On one helix of this bacterial protein, a phenylalanine shows its ring to the solvent, with acidic side chains close by. A greasy, aromatic patch like that is an obvious place for a binder to settle. The target is a DUF1937 domain-containing protein, and the binder is a 76-residue minibinder.

Everything here about structure and binding is computed: a structure prediction model scored each interface, and nothing was measured in a lab.

Target sequence: MKKIYLAIPYTHEDASVREFRFELANQVTAKLINEGNIVYSPISSSHPLVKYGLPGHWDYWKEFDEFFIGVCDELHVVKADGWKQSTGVQAEIKIAETLGKPVIFIDVLDGDMVGV

Starting binder: QRWINLRKYRMIVAKIAVNALKMTPEERKEAKELLEEMREDVLEALKKKPTFAAQFALNLIDKTLRELEEIDRAEQ

The predicted pose of the binder on its target:
Amino acid sequence: MKKIYLAIPYTHEDASVREFRFELANQVTAKLINEGNIVYSPISSSHPLVKYGLPGHWDYWKEFDEFFIGVCDELHVVKADGWKQSTGVQAEIKIAETLGKPVIFIDVLDGDMVGV
Amino acid sequence: QRWINLRKYRMIVAKIAVNALKMTPEERKEAKELLEEMREDVLEALKKKPTFAAQFALNLIDKTLRELEEIDRAEQ
Repeated sequence: MKKIYLAIPYTHEDASVREFRFELANQVTAKLINEGNIVYSPISSSHPLVKYGLPGHWDYWKEFDEFFIGVCDELHVVKADGWKQSTGVQAEIKIAETLGKPVIFIDVLDGDMVGV
Repeated sequence: QRWINLRKYRMIVAKIAVNALKMTPEERKEAKELLEEMREDVLEALKKKPTFAAQFALNLIDKTLRELEEIDRAEQ
């Protein structure tokens, strides 16, 4: 049993992309939980709250990330489209590296061409 | 054997979901028919090889179908 912080790209100008990323986070979280882990998904918890107004400044989110990554054993990064260019994901990776936490990259959408 | 592209399916589903509230009843009917066809393909893919990508596509399709049905009921 591991304590996993799940990182996934979220921010995008298109709301449909943000909804897709939210749903992906939810289903990866459920998969990891069913595999016997404790999982924290900041996107799963934060996305429903955006409509009420959340802090936009980095000082808050840096402290947020440091706390939650700090209590986890590993950072898992979903290699969804745009993950390399995501400032949020890259910041989370840097924090995990600074804290000596393993960074695991996962590709859950591999194999898009399937036979029917 | 036929092949489908799950990434293409996810993109179609996302577009339907974003536009659902702006669709006419006829457009929603057409969208539901397309989603049901896509759903049958994904179920067959899961039967042959259960993968996360196929299950995720099925879940997106089912979520969007429920949303379209809710809109239809609200307009009753």

The phenylalanine is the target's Phe20. Around it on the same helix lie Glu19, Glu23, Leu24 and Gln27. Next to the helix are a loop with Val108, Leu109 and Asp112, and a short strand, Met113 to Gly115. The starting binder reaches the site in two ways. Its first strand, around Trp3 and Ile4, pairs with the target's strand, while its third helix, with Phe52, Phe56 and Leu60, lies against the target's helix. Its first helix sits between the two.

Each design below is compared with the reference, the best design so far by the model.

## Design 1: Leu6 to Met and Phe52 to Leu

Leu6, at the start of the binder's first helix, forms a backbone hydrogen bond with the target's Asp112 and touches Val114. Phe52, on the third helix, covers a broad stretch: Leu24, Gln27, Val28, Lys31, Val108 and Leu109.

With both swaps, the design is less likely to bind, by the model, and the starting design stays the reference. The model doesn't settle on a reliable placement for either new residue. Leucine is smaller than phenylalanine and has no ring, so it may cover that stretch less well, but the two swaps weren't separated.

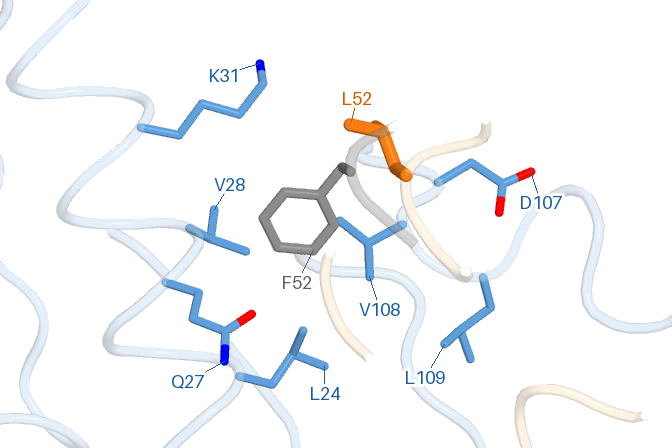
Phe52 to Leu near the target's Leu24, Gln27, Val28, Lys31, Asp107, Val108 and Leu109, with the old side chain in gray, the new one in orange and the target's residues in blue. Only one of the repeated predictions is pictured each time, with dashes for its possible hydrogen bonds; the text follows the consensus of the predictions, so the two can differ.

## Design 2: Arg10 to Tyr and Glu44 to Lys

Arg10, on the first helix, lies against the target's Phe20 and Leu109 and forms a salt bridge with Asp112. Glu44, on the second helix, touches Val116.

This pair is a better predicted binder and becomes the new reference. Tyr10 keeps Phe20 and Leu109 but gives up the salt bridge, and the binder's Arg7 now pairs with Asp112 as well as Asp81. Lys44 still meets Val116, and Met11 gains Val17. An aromatic ring probably suits Phe20 and Leu109, though the gain can't be assigned to either swap.

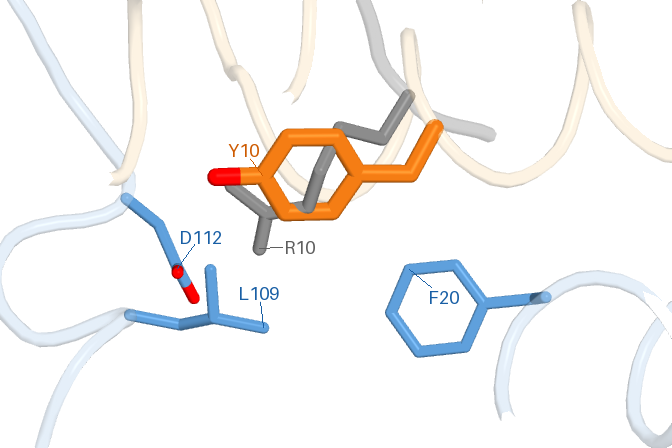
Arg10 to Tyr, with the target's Phe20, Leu109 and Asp112.

## Design 3: Arg7 to Lys and Asn59 to Pro

In the reference, Arg7 bridges to two target acids, Asp81 and Asp112. Asn59, on the third helix, hydrogen-bonds to Gln27.

Together the swaps are predicted to be strongly deleterious, so the reference is unchanged. Neither new residue has a dependable position in the model. Lysine keeps the positive charge, so proline is the likelier culprit, since it tends to disrupt a helix. That remains an inference from a double swap.

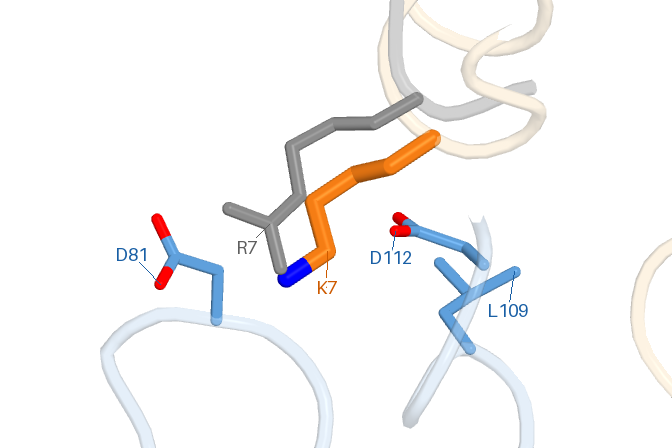
Arg7 to Lys, with the target's Asp81, Leu109 and Asp112.

## Design 4: Arg7 to Ile and Met11 to Ala

Arg7 appears again, with its salt bridges to Asp81 and Asp112. Met11, one turn further along the helix, rests against the target's Val17 and Phe20.

The result is a poorer predicted binder, and the reference holds. Ile7 still leans on Asp112, while Ala11 makes no lasting contact with the target. Isoleucine has no charge to offer two acids, which may account for part of the loss; the shortened residue 11 may account for some too.

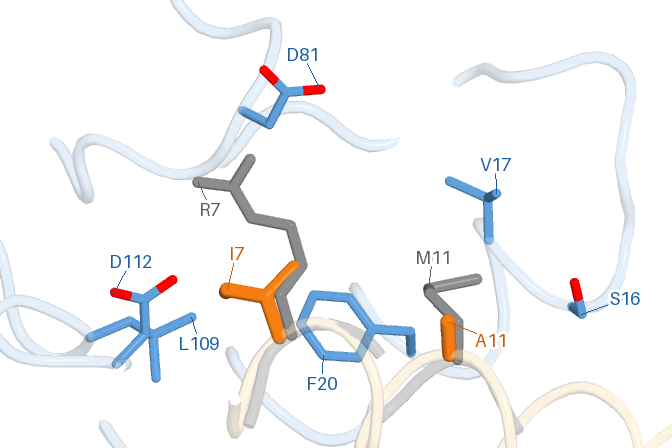
Arg7 to Ile and Met11 to Ala, with the target's Ser16, Val17, Phe20, Asp81, Leu109 and Asp112.

## Design 5: Ile4 to Leu and Leu60 to Lys

Ile4 is in the binder's first strand. Its backbone hydrogen-bonds with the target's Val114, and its side chain sits against Val114 and Val116. Leu60, near the end of the interface on the third helix, touches Glu23.

By the model, this design is far less likely to bind, and it isn't carried forward. Neither replacement is placed with any confidence. Lysine's charge is opposite to that of Glu23, so charge alone doesn't explain the drop, and the contacts offer no other answer.

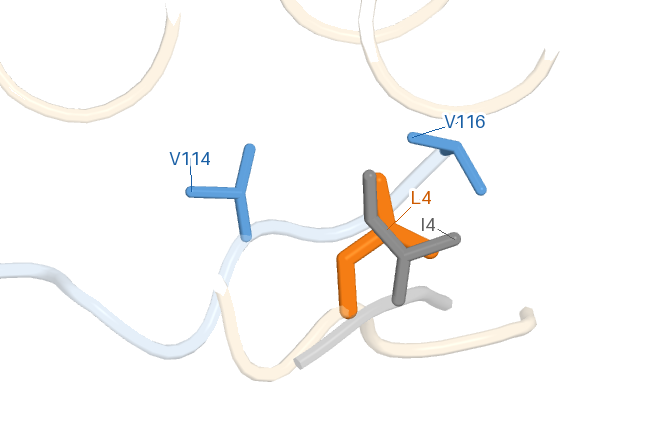
Ile4 to Leu, with the target's Val114 and Val116.

## Design 6: Ala53 to Ser

Ala53, on the third helix, is a small residue touching the target's Leu109.

This single swap is predicted to be neutral, and the reference stays as it was. Ser53 makes only light contact with Val108, Leu109 and Asp110. Serine is nearly as small as alanine, which probably explains why so little changes.

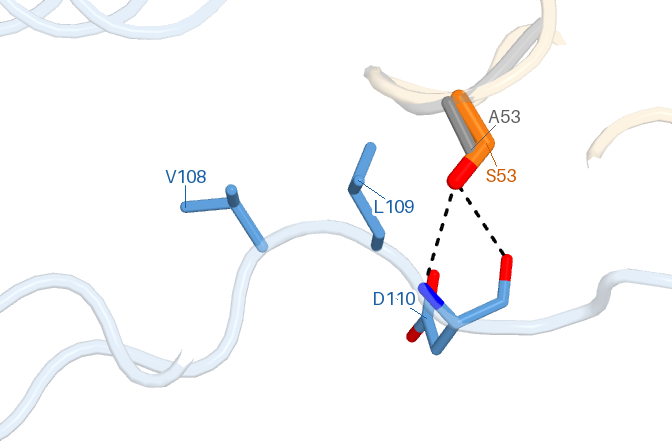
Ala53 to Ser, with the target's Val108, Leu109 and Asp110.

## Design 7: Met11 to Ser and Phe56 to His

Met11 touches Val17 and Phe20. Phe56, in the middle of the third helix, meets Phe20, Glu23, Leu24, Gln27 and Leu109 on the target.

The double swap is a much poorer predicted binder, so the reference doesn't move. The model can't place either new side chain reliably. Both swaps put a more polar group where a greasy one had faced Phe20, a likely reason for the loss, though their shares are unknown.

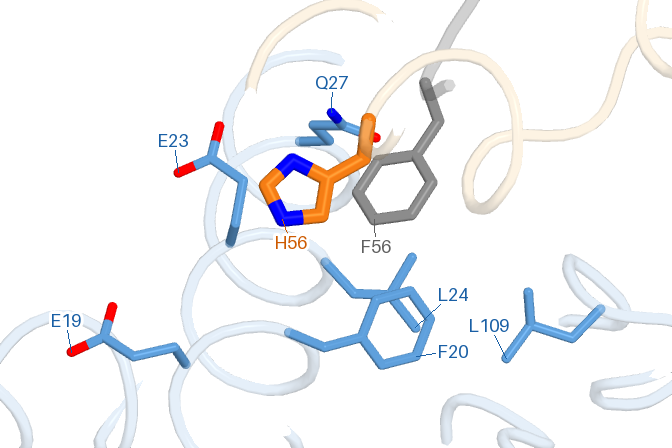
Phe56 to His, with the target's Glu19, Phe20, Glu23, Leu24, Gln27 and Leu109.

## Design 8: Tyr10 to His and Phe56 to Tyr

Tyr10 lies against the target's Phe20 and Leu109. Phe56 shares both of those neighbors and also reaches Glu23, Leu24 and Gln27.

The model rates this pair as strongly deleterious, and the reference remains in place. Again, no trustworthy position emerges for either residue. Both replacements are aromatic, so losing a ring isn't the issue. Added polarity in a greasy area is a possible cause, but the pair leaves its source open.

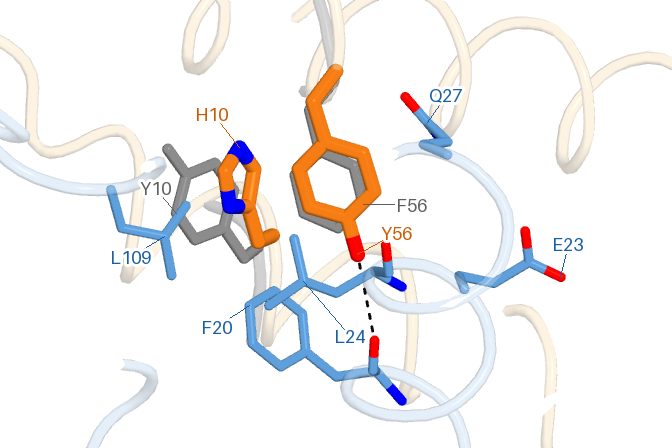
Tyr10 to His and Phe56 to Tyr, with the target's Phe20, Glu23, Leu24, Gln27 and Leu109.

## Design 9: Ile4 to Asp

Here Ile4 changes alone. In the reference it pairs with the backbone of the target's Val114 and covers Val114 and Val116 with its side chain.

Aspartate at this position is far less likely to bind, by the model, and is dropped. Its placement is too uncertain to read contacts from. The likely reason is simple: a charged side chain is a poor match for two valines.

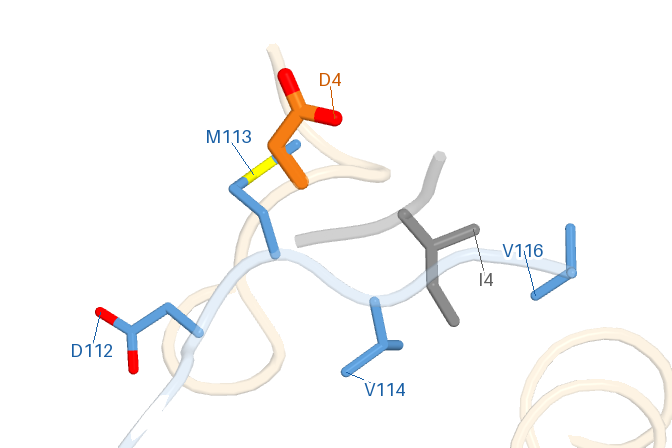
Ile4 to Asp, with the variant laid onto the earlier design's pose, near the target's Asp112, Met113, Val114 and Val116.

## Design 10: Ile4 to Ala

The same isoleucine, with the same contacts to Val114 and Val116, is now cut down to a small, uncharged residue.

This too is a much poorer predicted binder, and the reference stands. Ala4 only grazes Asp112 and Met113, and its backbone bond with Val114 is gone. Nearby, Arg2 loses its backbone bond with Val116 and Trp3 its contact with Gly115, while the side chain of Lys48 gains a hydrogen bond to the backbone of Gly115. Alanine is probably too small to fill isoleucine's place.

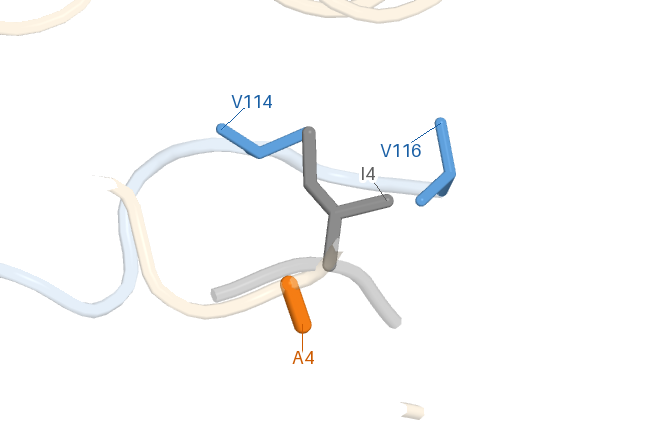
Ile4 to Ala, with the target's Val114 and Val116.

## Design 11: Phe52 to Met

Phe52 changes alone this time. In the reference it spans the target's Leu24, Gln27, Val28, Lys31, Val108 and Leu109.

The swap is predicted to be deleterious, and the reference is kept. Met52 holds on to Lys31 and Val108 but loses the other four. Methionine is greasy and fairly long, so what seems to be missing is the breadth of an aromatic ring.

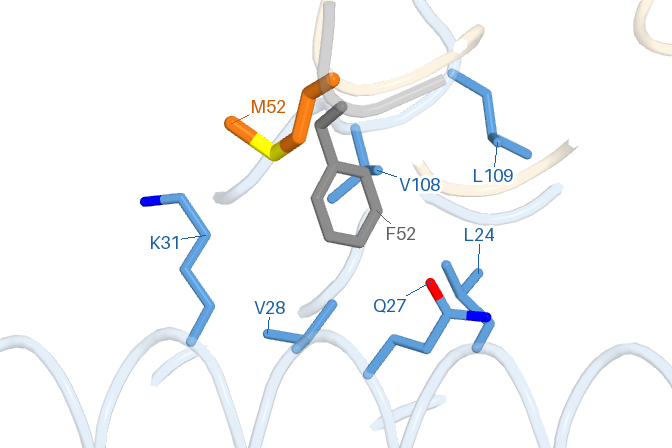
Phe52 to Met, with the target's Leu24, Gln27, Val28, Lys31, Val108 and Leu109.

## Design 12: Arg7 to Tyr and Asn59 to Tyr

Arg7 holds Asp81 and Asp112 through salt bridges, and Asn59 hydrogen-bonds to Gln27.

With tyrosine at both positions, the design is less likely to bind, by the model, and the reference is unchanged. Tyr7 has only faint contact with the two acids. Tyr59 does better, with a hydrogen bond to Glu23 and contact with Gln27. Elsewhere, Gln1 reaches Gly115, but Met11 loses Val17 and Phe52 loses Val28. Tyrosine's lack of positive charge at position 7 is a reasonable suspect, though not an isolated one.

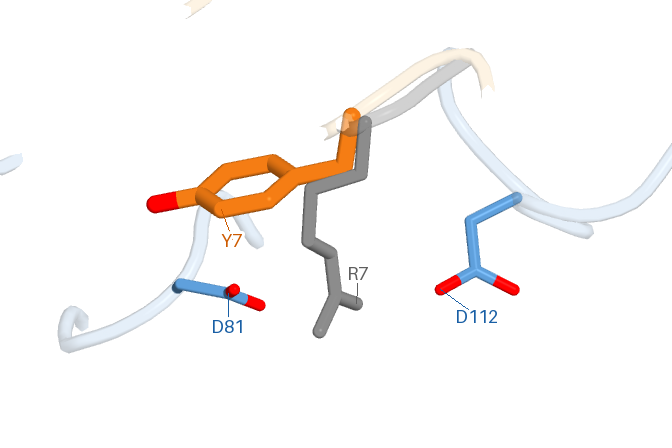
Arg7 to Tyr, with the target's Asp81 and Asp112.

## Design 13: Ala53 to Ser and Ala54 to Leu

Ala53 touches Leu109, and its neighbor Ala54 has no steady contact with the target.

The pair is a better predicted binder and becomes the reference. Ser53's side chain hydrogen-bonds to the backbone of Val108, and Leu54 reaches Val114. Gln1 gains a hydrogen bond to the backbone of Val116, while Arg2, Val18 and Ala45 each lose a contact. Serine alone was neutral against this same reference, so the gain probably depends on Leu54, whose larger greasy side chain suits a valine.

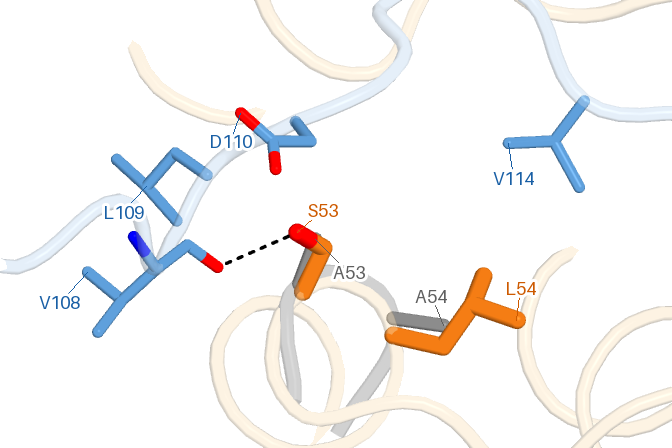
Ala53 to Ser and Ala54 to Leu, with the target's Val108, Leu109, Asp110 and Val114.

## Design 14: Gln1 to Tyr and Trp3 to Val

Gln1's side chain hydrogen-bonds to the backbone of Val116. Trp3, in the first strand, spreads over Met113, Val114 and Gly115.

Together these swaps make a poorer predicted binder, and the reference stays. Tyr1 only brushes Val116, and Val3 keeps Met113 alone. Valine is much smaller than tryptophan, which fits the lost contacts, but the change at position 1 may matter too.

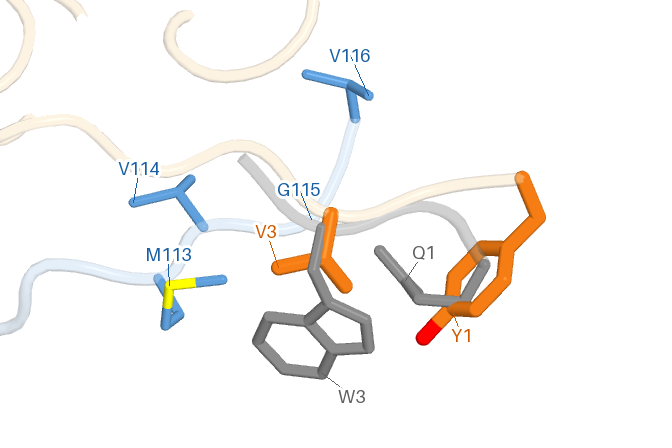
Gln1 to Tyr and Trp3 to Val, with the target's Met113, Val114, Gly115 and Val116.

## Design 15: Leu60 to Phe

Leu60, on the third helix, touches only Glu23 in the reference.

This single swap is far more likely to bind, by the model, and it's carried forward as the new reference. Phe60 meets Phe20 as well as Glu23, and the backbone of Phe56 gains a hydrogen bond to Gln27. Some contacts disappear: Gln1's hydrogen bond to Val116, Phe52's contact with Leu24 and Lys63's salt bridge with Glu19. A larger, aromatic side chain that can reach Phe20 is the likely source of the gain.

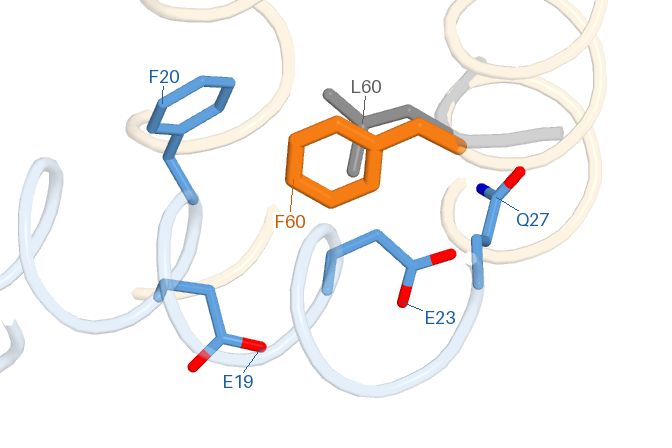
Leu60 to Phe, with the target's Glu19, Phe20, Glu23 and Gln27.

## Design 16: Trp3 to Arg and Lys15 to Arg

Trp3 covers Met113, Val114 and Gly115. Lys15, on the first helix, comes only lightly against Ser16.

The two swaps are predicted to be neutral together, so the reference remains. Arg3 keeps Met113 and Val114, and its side chain hydrogen-bonds to the backbone of Met113. Arg15 behaves just as Lys15 did. The new hydrogen bond may make up for the lost ring.

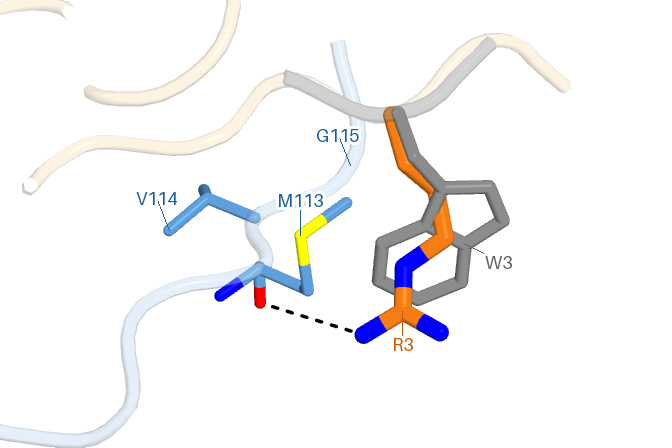
Trp3 to Arg, with the target's Met113, Val114 and Gly115.

## Design 17: Arg2 to Met and Asn5 to Ile

Arg2 pairs with Val116 through its backbone, and Asn5 touches Met113.

The design is a far poorer predicted binder, and the reference holds. The whole pose shifts: residues 2 and 5 lose the target, and Trp3 loses all three of its contacts, while Ser53 picks up Leu109. The contacts show the strand coming away but not which swap is responsible, or why.

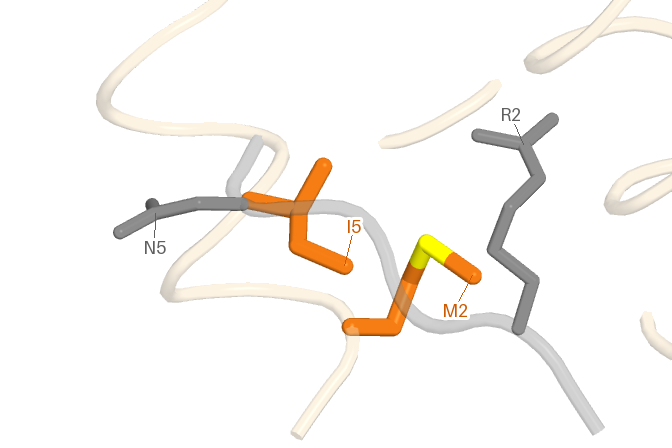
Arg2 to Met and Asn5 to Ile, with the old binder laid onto the new pose; no target residue is close enough to be drawn.

## Design 18: Asp41 to Asn and Phe60 to Tyr

Asp41, on the second helix, touches Val116. Phe60 lies against Phe20 and Glu23.

The pair is predicted to be deleterious, and the reference is unchanged. Yet Asn41 still meets Val116, and Tyr60 still meets Phe20 and Glu23. The contacts don't explain this result.

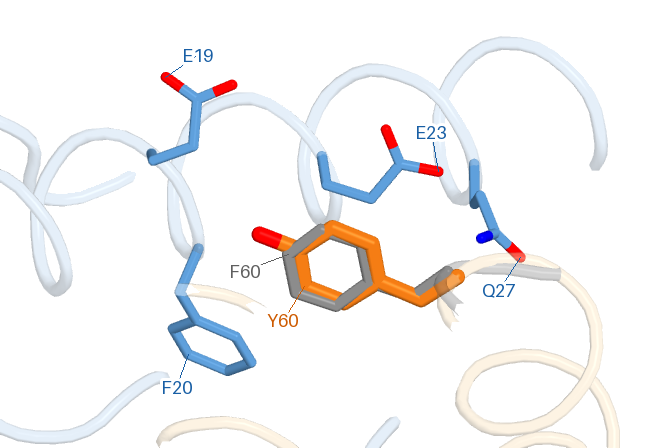
Phe60 to Tyr, with the target's Glu19, Phe20, Glu23 and Gln27.

## Design 19: Gln1 to Met and Phe56 to Tyr

Gln1 is now only loosely near Gly115 and Val116. Phe56 meets Phe20, Glu23, Leu24, Gln27 and Leu109, and its backbone hydrogen-bonds to Gln27.

This design is much less likely to bind, by the model, and the reference stays. Met1 sits as loosely as Gln1 did. Tyr56 keeps Leu24, Gln27 and the backbone bond and gains Val28, but loses Phe20, Glu23 and Leu109. Phe52 also loses Gln27, Val108 and Leu109. The added hydroxyl may fit this greasy spot poorly, though position 1 changed as well.

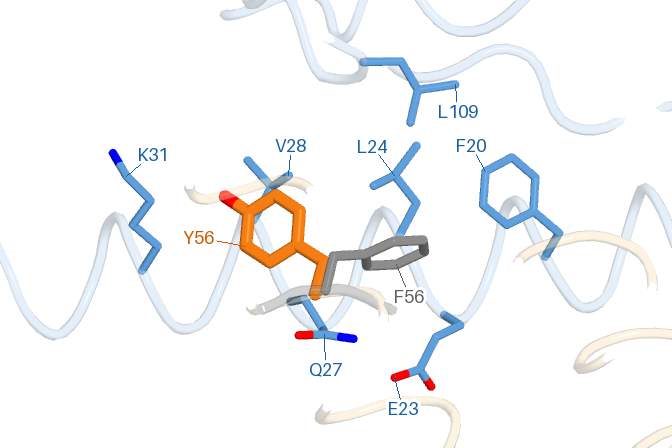
Phe56 to Tyr, with the target's Phe20, Glu23, Leu24, Gln27, Val28, Lys31 and Leu109.

## The final design

The best design by prediction is design 15. It differs from the start by Arg10 to Tyr, Glu44 to Lys, Ala53 to Ser, Ala54 to Leu and Leu60 to Phe, and it's a far better predicted binder than the starting design.

Final binder: QRWINLRKYYMIVAKIAVNALKMTPEERKEAKELLEEMREDVLKALKKKPTFSLQFALNFIDKTLRELEEIDRAEQ

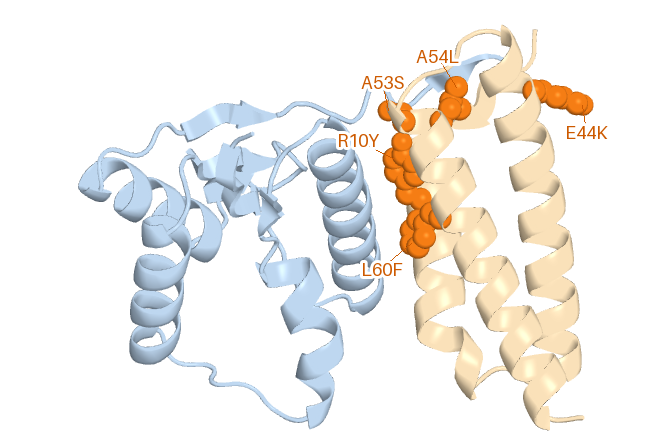
The whole final complex, with the target in pale blue, the binder in pale orange and the side chains that differ from the start as orange spheres.

## What this target wants from a binder

The predictions favor an aromatic face on the third helix. Phe60 is the clearest case, since it was swapped in alone and brought a large predicted gain. Phe52 is also well supported: methionine alone was worse, and leucine was worse in a pair. At position 56, histidine and tyrosine both came with large predicted losses, but always beside another swap, so keeping phenylalanine is a sensible default rather than a proven need. Leucine at 54 looks helpful beside Val114, while position 53 accepts either alanine or serine.

On the strand, Ile4 matters most. Alanine and aspartate each failed badly in the model on their own, so this spot seems to need a greasy side chain of real size. Position 3 is more forgiving: arginine in place of tryptophan was neutral, while valine was worse in a pair. Arg2 and Asn5 are best left alone, since changing both shifted the pose.

On the first helix, an arginine at position 7 suits the acids Asp81 and Asp112. Lysine, isoleucine and tyrosine there all lost ground, though each had a partner swap. Tyrosine at 10 and methionine at 11 are favored near Phe20, with the same doubt.

The things to avoid are a charge or a very small residue at position 4, extra polarity at position 56 and, more tentatively, proline in the third helix.